# Reading a Nanobody Interface on a PIN-Family Toxin

The target is a putative toxin-antitoxin system toxin component of the PIN family, from Candidatus Gottesmanbacteria; the sequence may be one domain of it.

Target sequence: MVVDTNVLIRALLKPDSSDGLVIRRAVEGKLDLFFSLKLITELKRTLTYKRIRKRAVTNDDVKIFLKTLLTFGNITSITEKINLCRDPDDNELLSIAVSIYKDSPVYLVTADKDLLVLKGKIEKVMIVTPQEFLRLRK

Starting nanobody, the first working design, numbered sequentially along the chain: QVKLEESGGGLVQAGGSLRLSCAASGRISSSYIMGWFRQTPGKERELVAAILGVDDRTHYADSVKGRFTISRDNAKSTVYLQMNSLKPEDTAVYYCAAWTFLSRLHYWGPGTQVTVSS

A model of the two together, with the target as the first chain:
Amino acid sequence: MVVDTNVLIRALLKPDSSDGLVIRRAVEGKLDLFFSLKLITELKRTLTYKRIRKRAVTNDDVKIFLKTLLTFGNITSITEKINLCRDPDDNELLSIAVSIYKDSPVYLVTADKDLLVLKGKIEKVMIVTPQEFLRLRK
Amino acid sequence: QVKLEESGGGLVQAGGSLRLSCAASGRISSSYIMGWFRQTPGKERELVAAILGVDDRTHYADSVKGRFTISRDNAKSTVYLQMNSLKPEDTAVYYCAAWTFLSRLHYWGPGTQVTVSS
Repeated sequence: MVVDTNVLIRALLKPDSSDGLVIRRAVEGKLDLFFSLKLITELKRTLTYKRIRKRAVTNDDVKIFLKTLLTFGNITSITEKINLCRDPDDNELLSIAVSIYKDSPVYLVTADKDLLVLKGKIEKVMIVTPQEFLRLRK
Repeated sequence: QVKLEESGGGLVQAGGSLRLSCAASGRISSSYIMGWFRQTPGKERELVAAILGVDDRTHYADSVKGRFTISRDNAKSTVYLQMNSLKPEDTAVYYCAAWTFLSRLHYWGPGTQVTVSS
């Protein structure tokens, strides 16, 4: 399973939202979460630059969040690149998803319309919204 | 709310062993990570060991790998840290913690002192 950076940030900020529930449901269902080092680096920069503190998130919250990703997340190398999107971050998510593909489609959970228009167009990747994921993984 | 309480700390000679326990009051779901941090004066808290509730996957800091073992009660309300081959460098306040994988919700115990004399 691959998760859009904005979904991860919203999960941190609002743990009881659908974004937070996606992550909890995935972990409880024993779905492995996959990341690239580039994705984690960008996530760290975004959490620092956007002054997330104004939204009642402490430095310790961010440190524990990032440490948890590095400890229990699956950091993978990109072995197959996708360049279907204008945004390099969207291409990174697609590239992670196709690189980890084995025998069944990889979930890519996103609310980004630029990714959602690709639904059904990449055989290896099942692109879904947070709400769609929650319906599929009851 | 979840309350965490550590026990089992104390004074021990180098090469000795201690077993820390962390009891949780309240509900902790299988999506929680439970673990142990330690802190010496003037330094930041350091993650020592963690266990993921859903499948019991574990993580250890390099400095304790092979010497410390984290485990859980089957009821998932108590976590243990078995500390073997203790060194003076292991002297710290040890904190039990519980947190979720991608959430700002986390809980801390008051801490227990571990002192390793040589």

All structures here are modelled, and every verdict on binding is a computed prediction, not a measurement.

## The CDR3 loop

What happens if F101, in the binder's CDR3, becomes asparagine (F101→N)?

The mutation is predicted to weaken binding greatly, so the working design stays as it is. F101 lies against the target's V27, L33, T68, L69 and F72, a mostly greasy patch. With N101 the model no longer places the binder reliably, so there are no new contacts to read. A likely reason is that a small polar side chain is a poor substitute for a large aromatic one here.

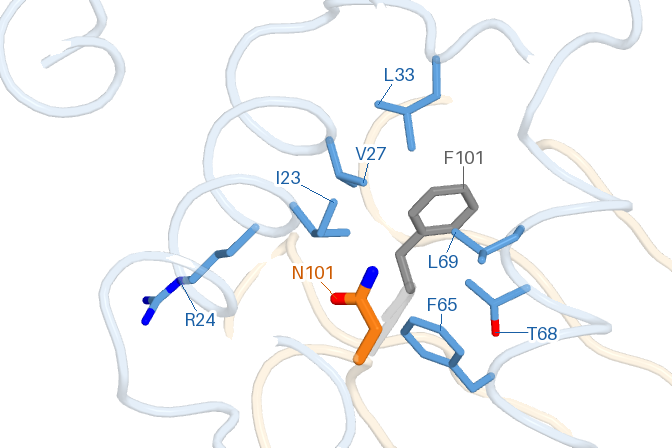
Close-up of F101→N, with the old side chain in gray, the new one in orange, and the target's I23, R24, V27, L33, F65, T68 and L69 in blue. These views use one predicted model apiece and draw its polar contacts as dashes; only those that persist from model to model count as bonds in the text.

Two positions along, S103 only grazes the target's L12, P15 and F65. What does a large aromatic do there (S103→F)?

It is predicted to be neutral, and the mutation is not carried forward. F103 does reach the target's D61 and I64, and the binder's F37 also gains contact with I64. Meanwhile the binder's W99 gives up its packing against I64, and R104 gives up D61. The new contacts may simply be offset by those lost nearby.

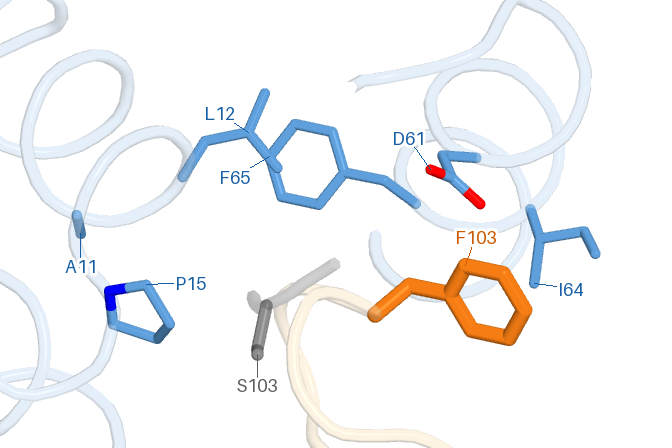
Close-up of S103→F, with the target's A11, L12, P15, D61, I64 and F65.

What if three mutations arrive together, one in CDR2 and two in CDR3: R57→L + S103→L + R104→P?

The calculation strongly disfavors the trio, and the working design is kept. L57 now packs against the target's F72, and L103 against P15, so two greasy contacts are gained. R104, however, had packed on the target's L12 and D61 while its side chain hydrogen-bonded to the backbone of A56; P104 keeps only D61. Losing that hydrogen bond may contribute, but the round cannot say which mutation does the harm.

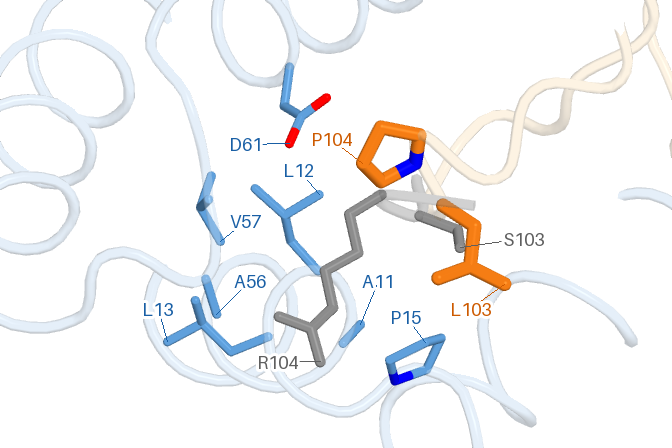
Close-up of S103→L and R104→P, with the target's A11, L12, L13, P15, A56, V57 and D61.

## CDR1 alongside CDR3

S31 and I33 sit in CDR1, S31 against the target's E28 and I33 against T68 and F72. What follows from S31→D + I33→F + S103→F?

Computed binding goes up, and all three mutations enter the working design. D31 forms a salt bridge with the target's R24 and packs on R24, V27 and E28, although it also sits near the like charge of E28. F33 keeps the contacts of I33, and F103 packs on D61, I64 and F65. The new salt bridge is a plausible contributor. S103→F alone was neutral in the earlier background, but the round does not divide the credit among the three.

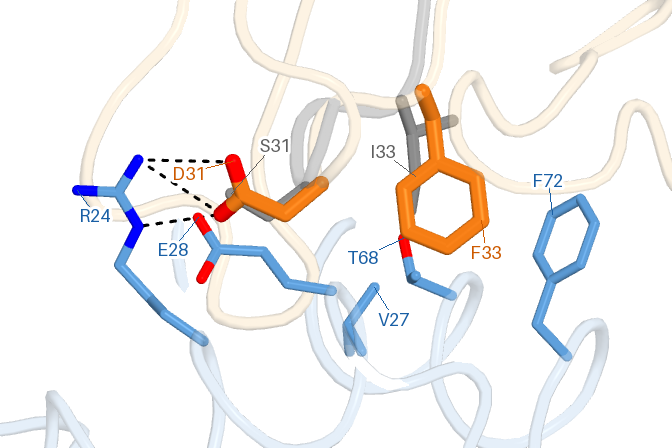
Close-up of S31→D and I33→F, with the target's R24, V27, E28, T68 and F72.

Now reverse the charge in CDR1 and change two CDR3 neighbors: how does D31→R + F103→S + R104→L fare?

This combination is predicted to weaken binding, so none of it is kept. R31 loses the salt bridge with the target's R24 and packs only on E28. S103 falls back to grazing contact, while L104 packs on the target's L12, V57, V62 and F65 but gives up the side-chain hydrogen bonds that R104 made to the backbone of L12 and A56. The whole binder also shifts in the model. Lost polar pairing is a reasonable suspect, though the three effects cannot be separated here.

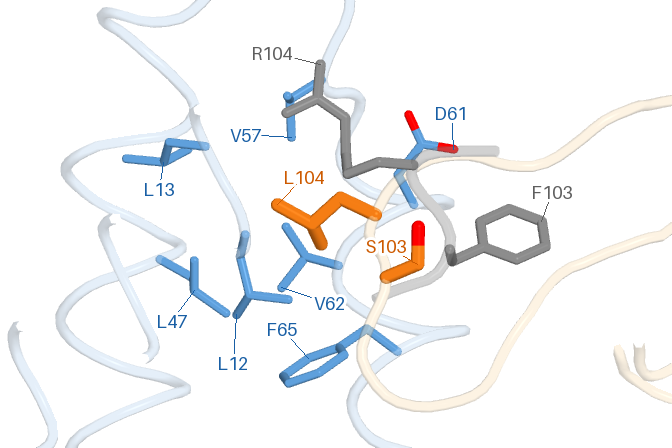
Close-up of F103→S and R104→L, with the target's L12, L13, L47, V57, D61, V62 and F65.

## The CDR2 contact at H59

H59, in CDR2, packs on the target's T71 and F72. Does a smaller side chain matter there (H59→T)?

Binding is predicted to be about the same, and the working design keeps its histidine. T59 still touches both T71 and F72, and the binder's L105 gains a contact with the target's R24. The retained packing fits the neutral result: this spot does not seem to depend on an aromatic ring.

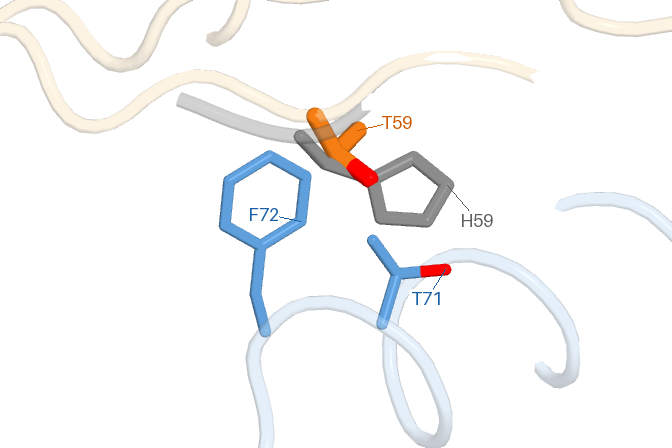
Close-up of H59→T, with the target's T71 and F72.

## The middle of CDR3

R104 packs on the target's L12, P15 and V57, and its side chain hydrogen-bonds to the backbone of L12 and A56. What if it becomes isoleucine (R104→I)?

The mutation is predicted to be beneficial, and I104 joins the working design. It gives up both hydrogen bonds and the contact with V57, but still packs on L12 and P15. Elsewhere, the binder's F101 regains the target's F72, and L105 reaches R24. An uncharged, greasy side chain probably suits the nonpolar L12 and P15 well enough to outweigh the lost hydrogen bonds.

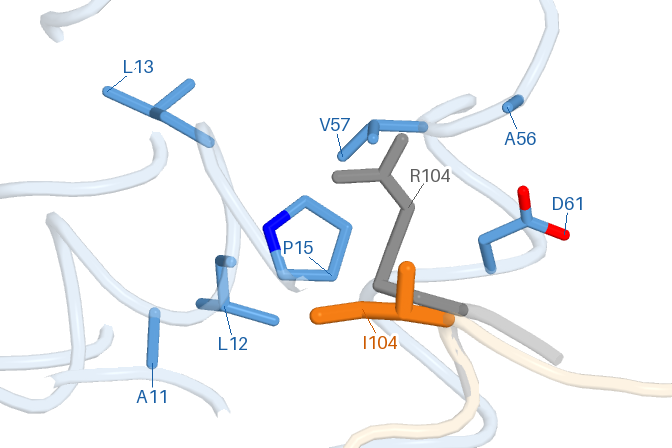
Close-up of R104→I, with the target's A11, L12, L13, P15, A56, V57 and D61.

L102 nestles against the target's A11, L12, I23 and F65. Would a larger greasy residue do the same job (L102→F)?

Computed binding drops sharply, and L102 stays. F102 has no shortage of partners: it packs on the target's L8, I23, L33, F35, F65 and L69. It leaves A11 and L12, though, and the neighboring F101 loses I23 and T68. The contact list alone does not explain so large a fall; one possibility is that the bulkier ring fits poorly where leucine sat.

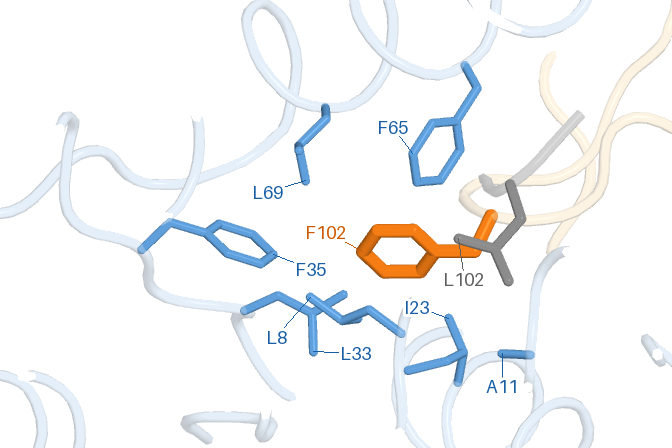
Close-up of L102→F, with the target's L8, A11, I23, L33, F35, F65 and L69.

## D31 and S103, on either side of the interface

Is the charge of D31 needed, or would a long, uncharged side chain serve (D31→M)?

The calculation disfavors methionine by a wide margin, and D31 remains. In the working design D31 pairs with the target's R24 and packs on R24, V27 and E28. With M31 the model finds no dependable placement, so the new side chain's contacts cannot be judged. Methionine cannot form a salt bridge with R24, which may be part of the problem.

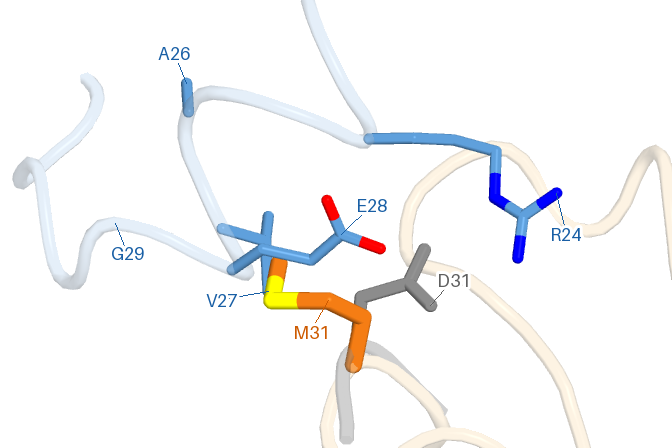
Close-up of D31→M, the variant laid onto the earlier design's pose, with the target's R24, A26, V27, E28 and G29.

F103 packs on the target's D61, I64 and F65. With I104 now beside it, what does a return to serine do (F103→S)?

This mutation is predicted to strengthen binding, and it is carried forward. S103 still packs on D61, I64 and F65, and its side chain now hydrogen-bonds to the backbone of D61 and F65. Those bonds, which phenylalanine's side chain cannot make, are a likely reason. Serine only grazed the target when R104 or L104 was next to it, so its value seems to depend on its surroundings.

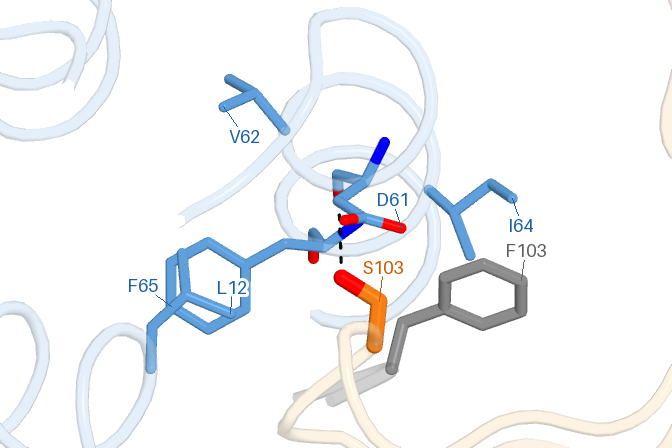
Close-up of F103→S, with the target's L12, D61, V62, I64 and F65.

What if D31 loses its charge while two aromatic residues change as well: D31→N + Y32→F + F101→I?

Together they are predicted to be deleterious, and the working design is unchanged. N31 still packs on the target's R24, V27 and E28 but has no salt bridge with R24. F32 makes no steady contact, where Y32 had only brushed R24. I101 packs on V27, I23 and F65 but leaves L33, T68, L69 and F72. The lost charge pairing and the smaller side chain at 101 may both matter; the round does not isolate either.

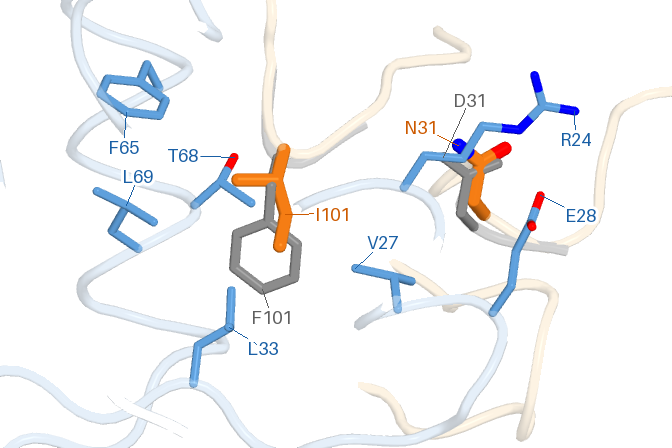
Close-up of D31→N and F101→I, with the target's R24, V27, E28, L33, F65, T68 and L69.

And if position 31 alone takes the opposite charge (D31→R)?

Binding is predicted to become far weaker, so D31 stays. R31 still packs on the target's R24 and E28, but it has lost V27 and the salt bridge, and now sits close to the like charge of R24. Repulsion between two positive side chains is the simplest reading.

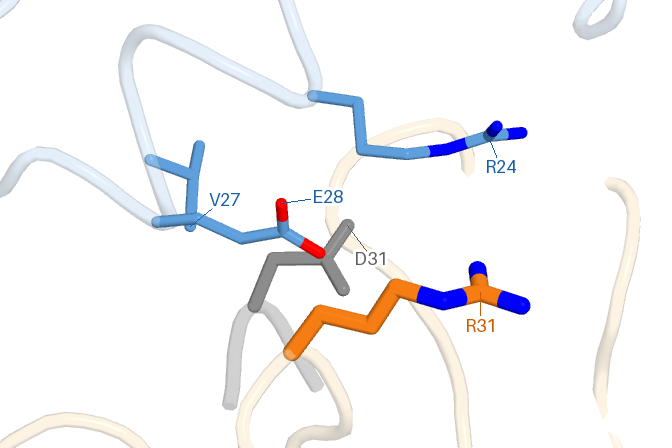
Close-up of D31→R, with the target's R24, V27 and E28.

## The CDR3 tip and its neighbors

L105 packs on the target's P15 and R24. D16 is close by, so what does a positive charge bring (L105→R)?

Arginine is strongly disfavored by the calculation, and L105 is retained. R105 does form a salt bridge with the target's D16, but the packing on P15 and R24 is gone, and the binder's D31 and S103 each lose a contact too. The new charge pair apparently does not make up for the lost packing.

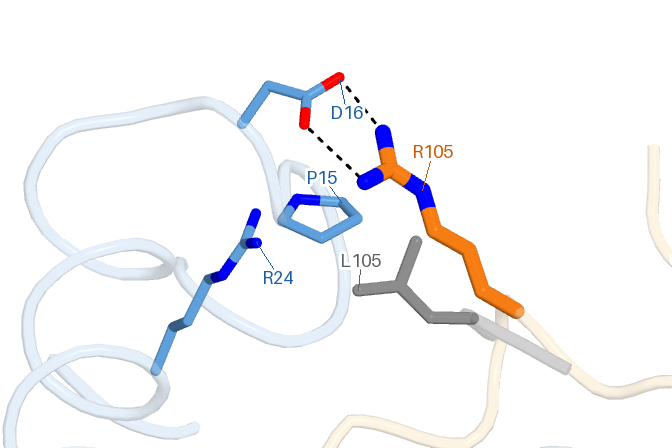
Close-up of L105→R, with the target's P15, D16 and R24.

S29, in CDR1, barely meets the target's R24. Does removing its hydroxyl count (S29→A)?

It is predicted to be neutral, and the serine is kept. A29 grazes R24 just as S29 did. With so little contact before or after, a flat result is unsurprising.

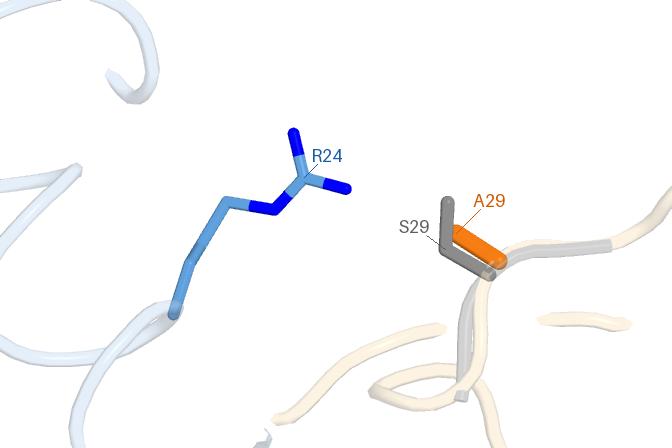
Close-up of S29→A, with the target's R24.

L102 now packs on the target's A11, P15, G20 and I23, with the positive R24 within reach. What does a negative charge do (L102→E)?

Predicted binding collapses, and the leucine stays. E102 keeps all four packing contacts and adds a salt bridge with R24. Even so, S103 loses its side-chain hydrogen bond to the backbone of D61, and W99 loses I64. A charge placed among largely nonpolar neighbors is probably costly, even with a partner.

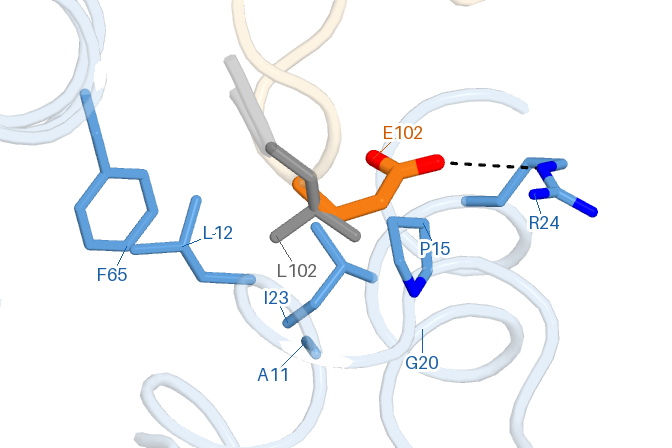
Close-up of L102→E, with the target's A11, L12, P15, G20, I23, R24 and F65.

Could S103 do better as a long, positive residue (S103→R)?

The change is predicted to weaken binding severely, and the serine remains. R103 gains a salt bridge with the target's D16 but gives up the hydrogen bonds to the backbone of D61 and F65, along with the packing on D61, I64 and F65. D31 also loses its salt bridge with R24. One new charge pair seems a poor trade for all of this.

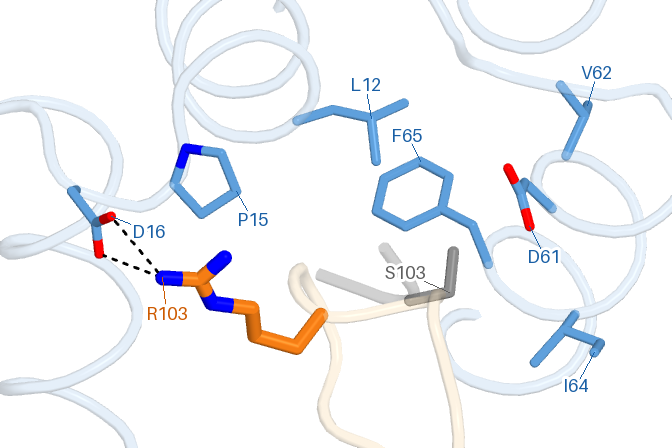
Close-up of S103→R, with the target's L12, P15, D16, D61, V62, I64 and F65.

If a charge is the issue at 102, does a neutral polar side chain serve (L102→Q)?

It too is predicted to be highly deleterious, leaving L102 in place. Q102 gains a side-chain hydrogen bond to the backbone of the target's G20 and still packs on A11 and I23, but it loses P15. Polarity itself may be unwelcome in this greasy spot.

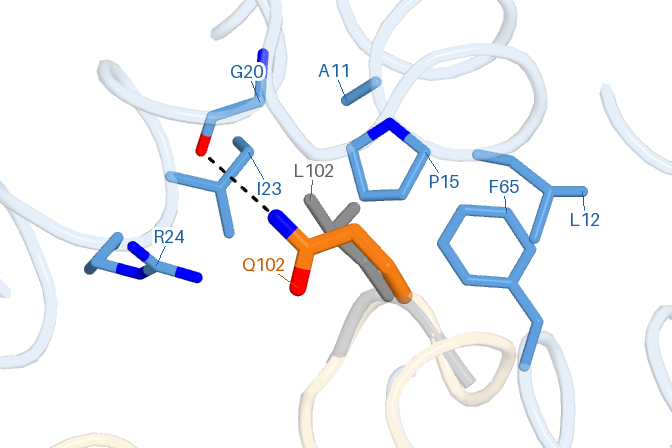
Close-up of L102→Q, with the target's A11, L12, P15, G20, I23, R24 and F65.

The working design is therefore the overall best, and it is predicted to bind far more strongly than the start. It differs by S31→D, I33→F and R104→I, with serine back at 103.

Final design: QVKLEESGGGLVQAGGSLRLSCAASGRISSDYFMGWFRQTPGKERELVAAILGVDDRTHYADSVKGRFTISRDNAKSTVYLQMNSLKPEDTAVYYCAAWTFLSILHYWGPGTQVTVSS

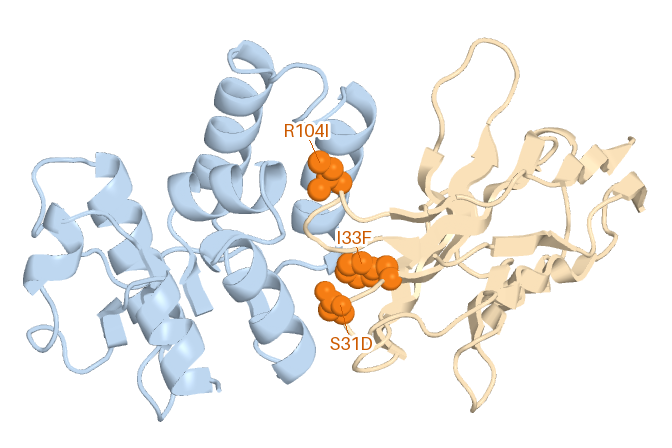
The whole final complex, with the target in pale blue, the binder in pale orange, and the side chains that differ from the start as orange spheres.

## What this target wants from a binder

The predictions favor greasy CDR3 side chains against the target's helices. At 102 they favor leucine specifically: a larger aromatic, an acid and a neutral polar residue all fare far worse. At 101 they favor phenylalanine over asparagine; isoleucine was tried only in a losing combination. Leucine at 105 is preferred to arginine, and isoleucine at 104 to arginine, while leucine and proline at 104 were never tested alone.

Position 31 wants a negative charge facing the target's R24. Methionine and arginine both fail there on their own, and asparagine appears only in a weaker combination. At 103, small and polar works best beside I104, where serine can hydrogen-bond to the target's backbone; beside R104, serine and phenylalanine came out even.

F33 packs well on T68 and F72, but its own contribution was never isolated. Positions 29 and 59 tolerate the changes tried. Above all, the predictions advise against buying a new salt bridge at the cost of CDR3 packing: at 102, 103 and 105, each such trade is predicted to weaken binding greatly.